# Designing a nanobody against a LysR family regulator

The target was a LysR family transcriptional regulator from Pseudomonadota, possibly just one domain of it.

Target sequence: MECRHLRCLLAVAEELHFARAAERLHIEQSPLSRAIKELEADLGEQLFVHTSRSTRLTRAGKLFLEHVPRVSARTPASFVPRIWHGSNVTA

Starting nanobody, numbered sequentially rather than by an antibody scheme: QVQLVESGGGLVQPGRSLRLSCAASGYTVSDGIMAWYRQAPGKQRELVASITILGTTNYADSVKGRFTISRDNGKNTVYLQMNSLKPEDTAVYYCNVDRDNYWGQGTQVTVSS

Structure prediction before any mutation:
Amino acid sequence: MECRHLRCLLAVAEELHFARAAERLHIEQSPLSRAIKELEADLGEQLFVHTSRSTRLTRAGKLFLEHVPRVSARTPASFVPRIWHGSNVTA
Amino acid sequence: QVQLVESGGGLVQPGRSLRLSCAASGYTVSDGIMAWYRQAPGKQRELVASITILGTTNYADSVKGRFTISRDNGKNTVYLQMNSLKPEDTAVYYCNVDRDNYWGQGTQVTVSS
Repeated sequence: MECRHLRCLLAVAEELHFARAAERLHIEQSPLSRAIKELEADLGEQLFVHTSRSTRLTRAGKLFLEHVPRVSARTPASFVPRIWHGSNVTA
Repeated sequence: QVQLVESGGGLVQPGRSLRLSCAASGYTVSDGIMAWYRQAPGKQRELVASITILGTTNYADSVKGRFTISRDNGKNTVYLQMNSLKPEDTAVYYCNVDRDNYWGQGTQVTVSS
């Protein structure tokens, strides 16, 4: 799992919209979609569900994201710890 | 069959605080981008605050530092804490699932001396 796949994953999770995530990353949507599909293939799990109107995170995607910020070591910036813990994990 | 029910609005004096609640049913608030919008009479509905599934918050410039969005997944509820209220905050406040066009009925907030 490469750093660019992690950035793509986080961008899609933040936006729940591939076109908006691609804009955030300053890349085209096609490479973004490919990066996500590669990650899903490597994991053997779908991380997102696509409908005609929206993109949603699967349960596997939520669980995987709980561990992603920890891979890059603990950052003192609050962004990484907040993503790691997720504001929704306590539910 | 998604229902979003806002509550906690009312009439308050400038400088006071209110906490709005949005109770959801048929939708899990941690599964999407939850948002608060407001609409004053004669004006367009505007985004006030949002919170992503990763917990990242965004605020309109006019409310930064005064309003805080949060959610309680155990109660399946989203909150908007509104501090230092001003007359220009007077509006109907709506809870929304951003991206999926689910809306509540709204709760009136009136800030007047």

All structures and binding outcomes described here were computed, not measured.

## Step 1: Arg99Tyr

Bearing the Arg99Tyr substitution in CDR3, the binder was predicted to bind far less strongly than the starting design, which remained the current lead. Arg99 had formed a salt bridge with the target's Glu15, hydrogen-bonded to that residue's backbone and rested against the target's Arg20 despite their like charges. With tyrosine, no reliable binding pose emerged. A neutral ring cannot form a salt bridge, so losing the pairing with Glu15 was a likely cause.

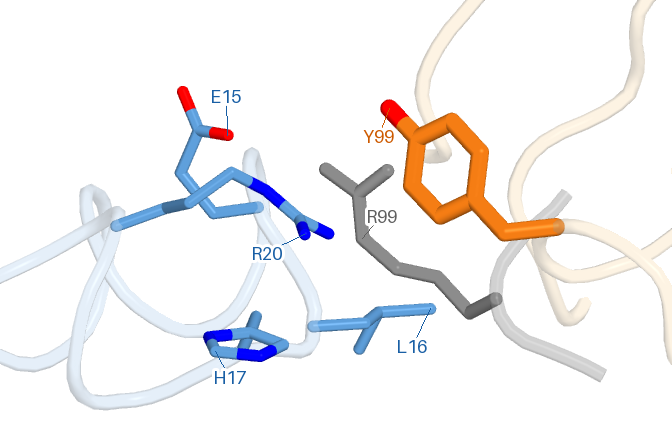
Arg99Tyr near the target's Glu15 and Arg20, with the old side chain in gray, the new one in orange and target residues in blue. These views use one predicted model apiece and draw its polar contacts as dashes; the discussion ignores those that don't recur across predictions.

## Step 2: Asp31Tyr

The Asp31Tyr variant, altered in CDR1, was expected to show stronger binding than the current lead, and replaced it. Asp31 had made a salt bridge with the target's Lys62, whereas tyrosine lay against Leu57, Arg59 and Lys62. Lysine and arginine have long hydrocarbon stems, and covering these along with a leucine was apparently worth more than the ion pair. Elsewhere, the binder's Leu54 gained contact with the target's Leu10 and Arg70.

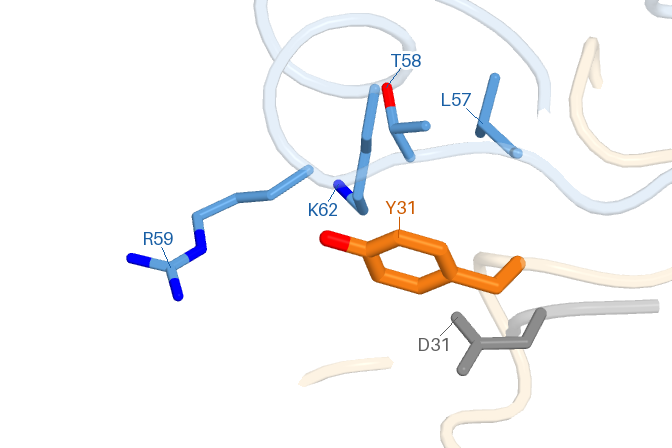
Asp31Tyr beside the target's Leu57, Arg59 and Lys62.

## Step 3: Thr52Ser and Asp100Glu

For the variant with Thr52Ser in CDR2 and Asp100Glu in CDR3, binding was computed to be stronger than the current lead's, and both substitutions were carried forward. Serine kept threonine's hydrogen bond to the target's Glu14, with less packing in this model. Glutamate, like the aspartate before it, hydrogen-bonded to the target's Ser54 and formed a salt bridge with Arg56. Its extra length may have eased that pairing, but the contacts showed no clear gain, and neither substitution could be credited alone.

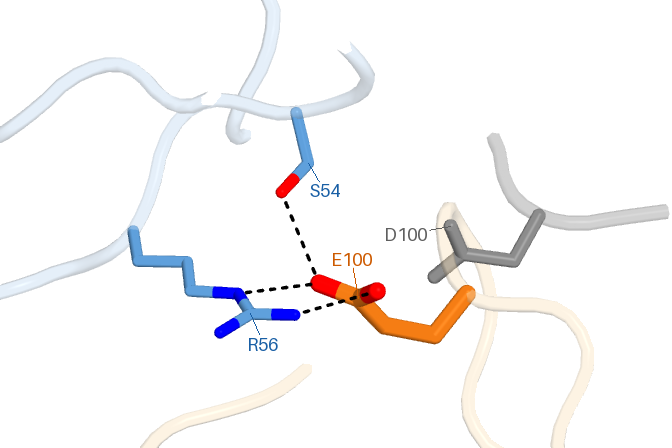
Asp100Glu with the target's Ser54 and Arg56.

## Step 4: Ser52Asn and Arg99Leu

Carrying Ser52Asn and Arg99Leu, the binder was predicted to bind much less strongly than the current lead, and both were dropped. The variant could not be placed on the target with confidence. Leucine could supply neither the charge nor the side-chain hydrogen bond that Arg99 had offered the target's Glu15, which echoed step 1. Asparagine may also have been too bulky to reproduce serine's bond to Glu14.

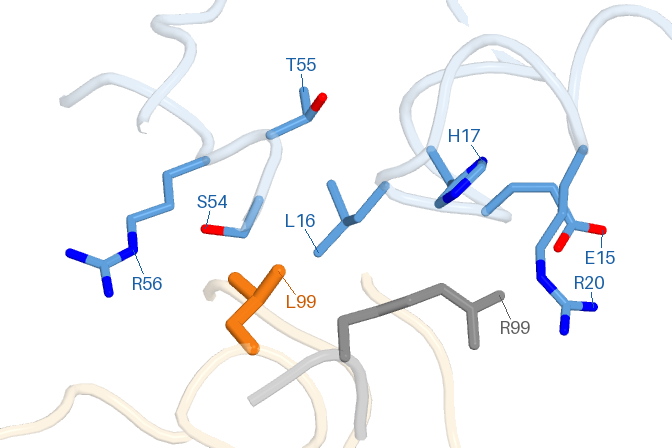
Arg99Leu overlaid on the earlier design's pose, near the target's Glu15, Arg20 and Arg56.

## Step 5: Tyr31Met and Ile53Asn

The variant combining Tyr31Met with Ile53Asn in CDR2 was expected to show far weaker binding, so the current lead stood. No dependable pose was found. Tyr31 had covered the target's Leu57, Arg59 and Lys62, while Ile53 had nestled against Ala13, Leu16 and Leu57. A polar amide is a poor match for that nonpolar patch, and methionine lacks a broad ring, so either substitution could have been responsible.

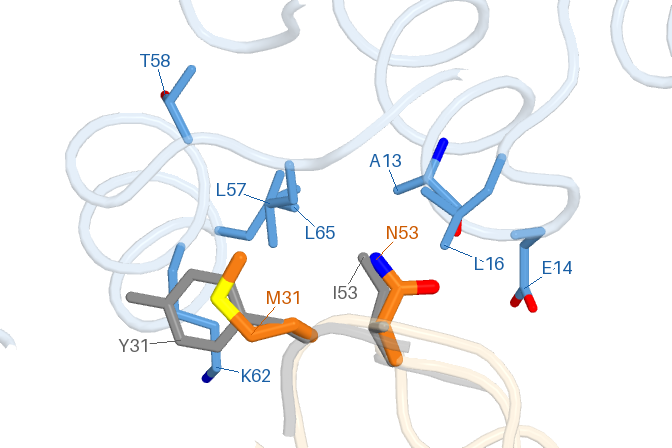
Tyr31Met and Ile53Asn superimposed on the earlier design's pose, with the target's Ala13, Leu16, Leu57 and Lys62.

## Step 6: Thr28Asp and Ile51Val

For the variant with Thr28Asp in CDR1 and Ile51Val in CDR2, predicted binding was stronger than the current lead's, and it became the new lead. Neither position touched the target consistently, before or after, so the contacts did not explain the gain. An effect on loop shape or overall charge was possible, but remained a guess.

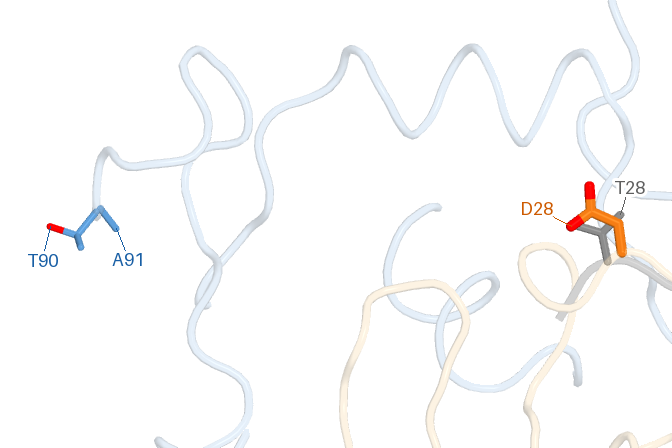
Thr28Asp with the target's Thr90 and Ala91.

## Step 7: Gly32Asn and Tyr102Leu

With Gly32Asn in CDR1 and Tyr102Leu in CDR3, the binder was modelled as binding far less strongly than the current lead, and neither was kept. Asparagine only grazed the target's Leu16, as glycine had, and leucine lost tyrosine's faint contact with Arg56. The larger change lay elsewhere: the binder's Arg99 lost its salt bridge with Glu15 and its packing against Arg20. Substitutions at the margin had apparently disturbed a central interaction.

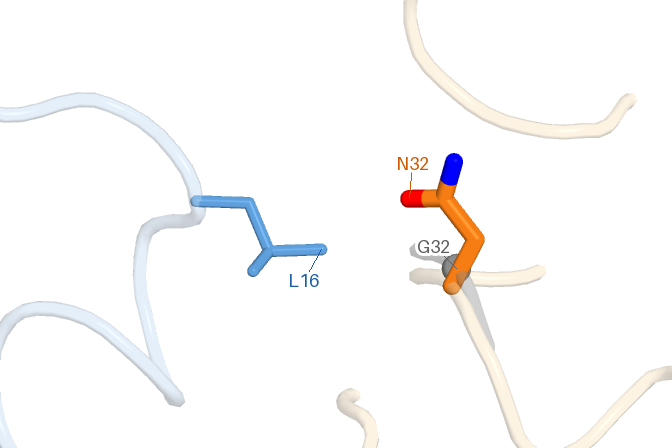
Gly32Asn next to the target's Leu16.

## Step 8: Tyr31Asp and Ile33Val

The Tyr31Asp and Ile33Val variant, changed only in CDR1, was expected to bind much more weakly than the current lead and was set aside. Aspartate restored the salt bridge with the target's Lys62 but gave up the ring's packing, reversing step 2. Ile33 had sat against the target's Glu15 and Leu16, whereas the shorter valine merely brushed Glu14 and Leu16. Both losses of packing plausibly contributed.

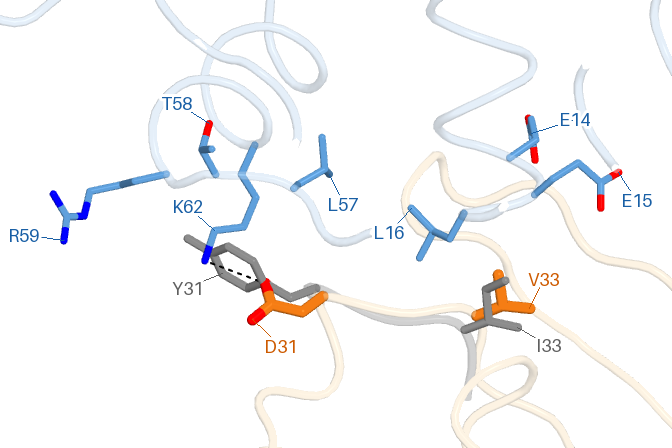
Tyr31Asp and Ile33Val with the target's Glu15, Leu16, Leu57 and Lys62.

## Step 9: Tyr31Asp and Glu100Asp

For the variant with Tyr31Asp and Glu100Asp, computed binding was weaker than the current lead's, and the lead was retained. Asp31 again traded packing for a salt bridge with the target's Lys62. The pose shifted, and the binder's Ser30 gained a hydrogen bond to that lysine. Glu100 had paired with the target's Arg56, but Asp100 made only glancing contact with Arg53. Since aspartate had reached Arg56 in an earlier design, this loss may have reflected the shifted pose as much as the shorter side chain.

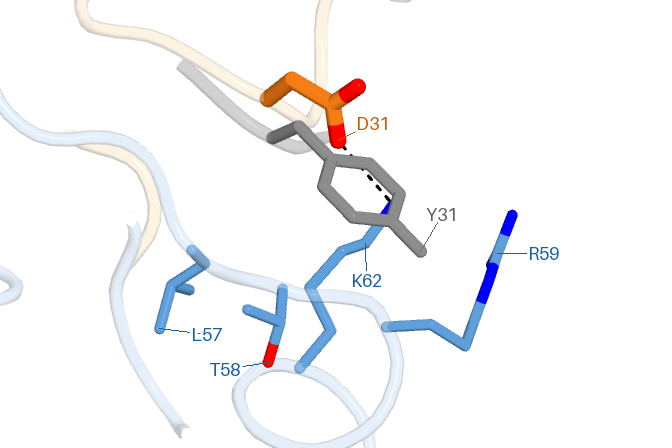
Tyr31Asp facing the target's Leu57, Arg59 and Lys62.

## Step 10: Ser30Gly and Gly32Leu

Bearing Ser30Gly and Gly32Leu in CDR1, the binder was predicted to bind less strongly than the current lead, which stayed in place. Position 30 remained in marginal contact with the target's Lys62. Where Gly32 had skimmed the target's Leu16, leucine pressed against Arg56. That arginine now paired with the binder's Asp98 instead of Glu100, and the binder's Leu54 lost contact with the target's Leu10. The new contacts seemingly did not make up for those lost.

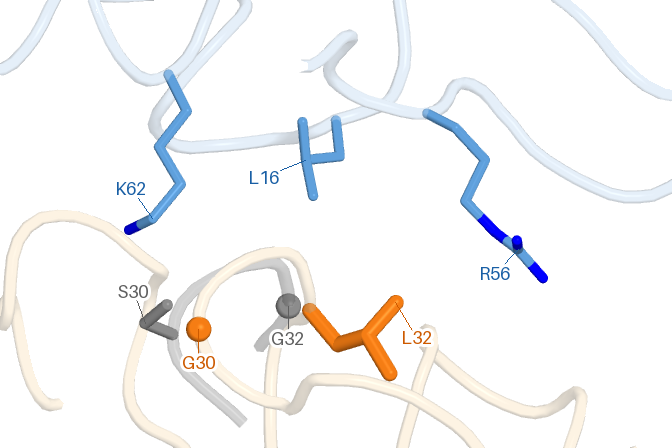
Ser30Gly and Gly32Leu with the target's Leu16, Arg56 and Lys62.

## Step 11: Ser30Glu and Arg99Phe

The Ser30Glu and Arg99Phe variant was expected to show far weaker binding than the current lead, and was not pursued. Ser30 had lain at the fringe of the target's Lys62, which a glutamate might in principle have engaged, but no trustworthy pose was obtained. Phenylalanine removed the positive charge facing the target's Glu15. By analogy with step 1, that was the likelier cause.

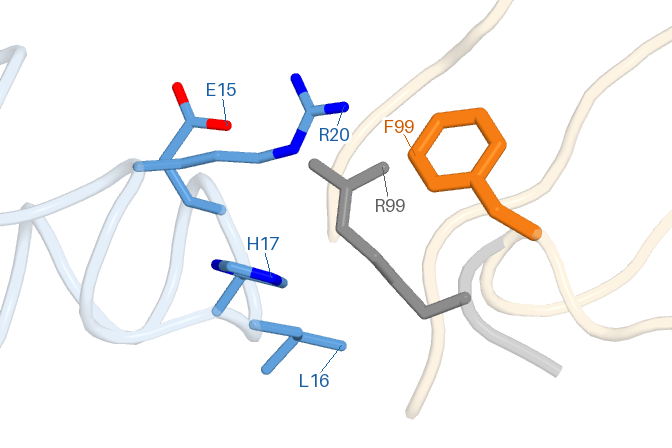
Arg99Phe placed on the earlier design's pose, beside the target's Glu15 and Arg20.

## Step 12: Gly55Ala

For the Gly55Ala variant in CDR2, predicted binding was on par with the current lead's, and glycine was retained. Neither residue made lasting contact with the target. The loop apparently accommodated an extra methyl group but gained nothing from it.

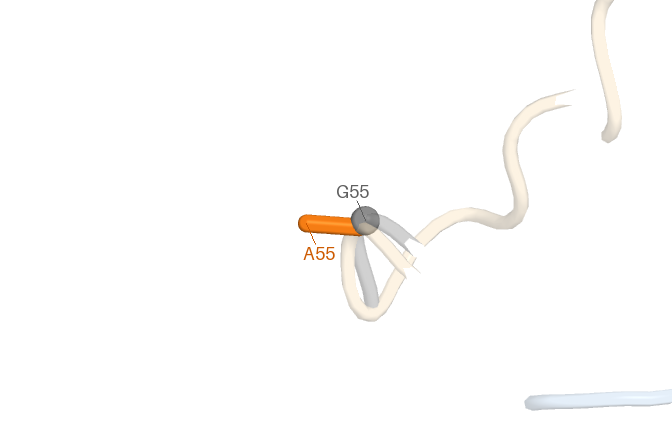
Gly55Ala, with no target residue near enough to be drawn.

## Step 13: Tyr31Asp and Ser52His

With Tyr31Asp and Ser52His, the binder was predicted to bind far less strongly, leaving the current lead unchanged. Tyr31's packing was again removed, along with the serine that had both touched and hydrogen-bonded to the target's Glu14 in the lead. No convincing pose resulted. Because other Asp31 designs had found a pose, suspicion fell on the histidine ring crowding a site suited to a small hydroxyl side chain.

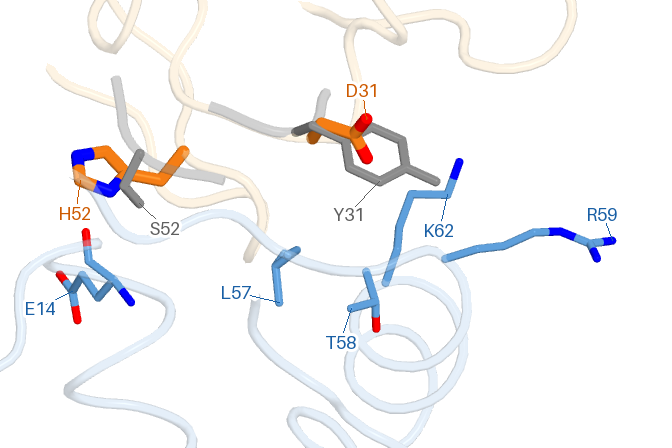
Tyr31Asp and Ser52His with the target's Glu14, Leu57, Arg59 and Lys62.

## Step 14: Gly32Trp and Ser52Asp

The Gly32Trp and Ser52Asp variant was expected to show much weaker binding than the current lead, and was discarded. Its placement on the target was uncertain. Aspartate replaced a hydrogen-bond donor with a negative charge that would likely repel the target's Glu14. Tryptophan put great bulk where glycine had only just met Leu16. Either could have disrupted the interface.

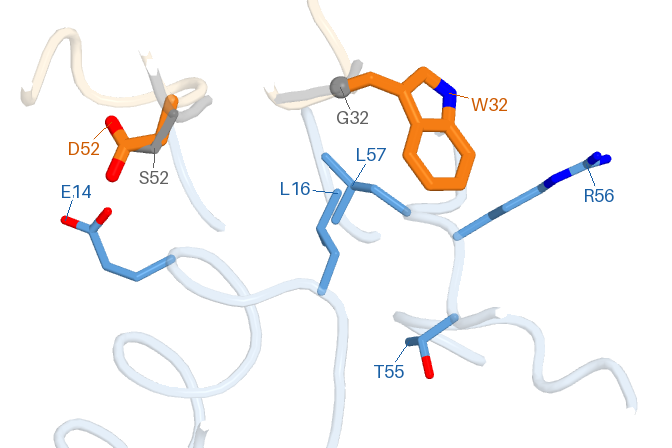
Gly32Trp and Ser52Asp laid onto the earlier design's pose, near the target's Glu14, Leu16 and Arg56.

## Step 15: Glu100Gly

For the Glu100Gly variant, modelled binding was weaker than the current lead's, so glutamate stayed. In the lead, Glu100's steady contact was its salt bridge with the target's Arg56, and glycine offered nothing in its place. This single substitution suggested that the ion pair was useful, although added loop flexibility may also have cost something.

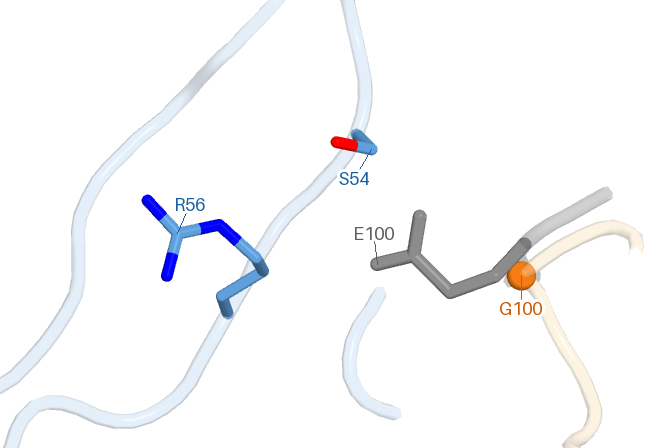
Glu100Gly near the target's Ser54 and Arg56.

## Step 16: Leu54Asn and Arg99Trp

Carrying Leu54Asn in CDR2 and Arg99Trp, the binder was predicted to bind far less strongly than the current lead, and neither was adopted. No credible pose was found. Leu54 had lain against the target's Leu10, Ala13, Glu14 and Arg70, and a polar amide would probably cover their hydrocarbon surfaces poorly. Tryptophan, like every other replacement for Arg99, lacked the charge to pair with Glu15.

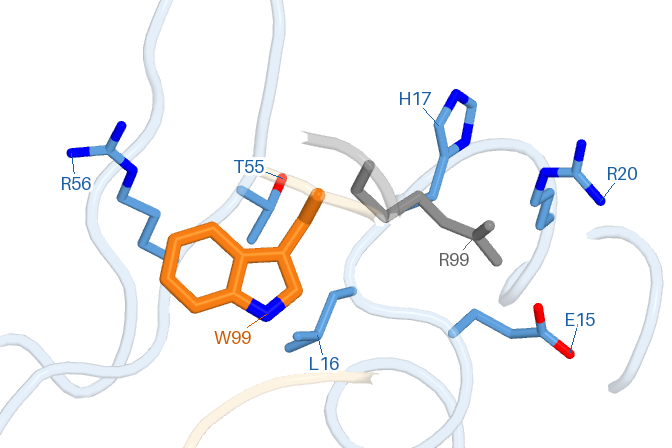
Arg99Trp overlaid on the earlier design's pose, with the target's Glu15, Arg20 and Arg56.

## What the predictions favored for this target

The best design was the lead from step 6, carrying Thr28Asp, Asp31Tyr, Ile51Val, Thr52Ser and Asp100Glu. It was predicted to bind far more strongly than the starting nanobody, with a confidently modelled interface.

Final sequence: QVQLVESGGGLVQPGRSLRLSCAASGYDVSYGIMAWYRQAPGKQRELVASVSILGTTNYADSVKGRFTISRDNGKNTVYLQMNSLKPEDTAVYYCNVDRENYWGQGTQVTVSS

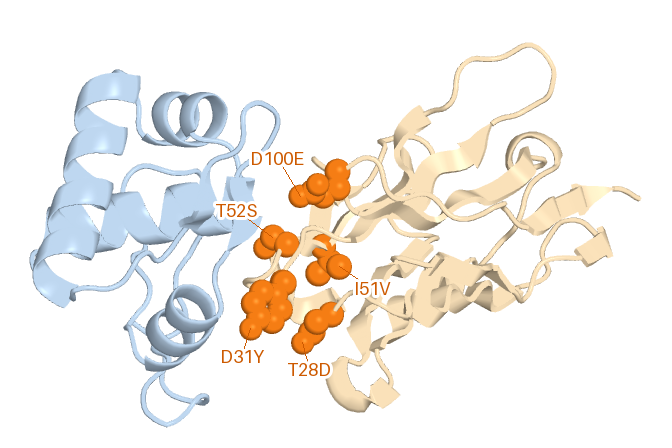
The whole final complex, with the target in pale blue, the binder in pale orange and side chains that differ from the start as orange spheres.

The predictions favored arginine at binder position 99, facing the target's Glu15, and an aromatic ring at 31, spread over Leu57, Arg59 and Lys62. An acidic side chain at 100, opposite Arg56, also helped. Single substitutions supported each of these. Less directly, the models favored small hydroxyl residues at 52 and 56 for bonding to the target's Glu14, and hydrophobic ones at 33, 53 and 54 for the surface around Leu10, Ala13, Leu16 and Leu57.

The predictions argued most clearly against neutral replacements for Arg99, trading Tyr31 for aspartate and removing the acid at 100. They also disfavored larger or charged residues at 52, polar ones at 53 and 54, a shorter side chain at 33 and added bulk at Gly32, although each of these was tested only alongside another substitution.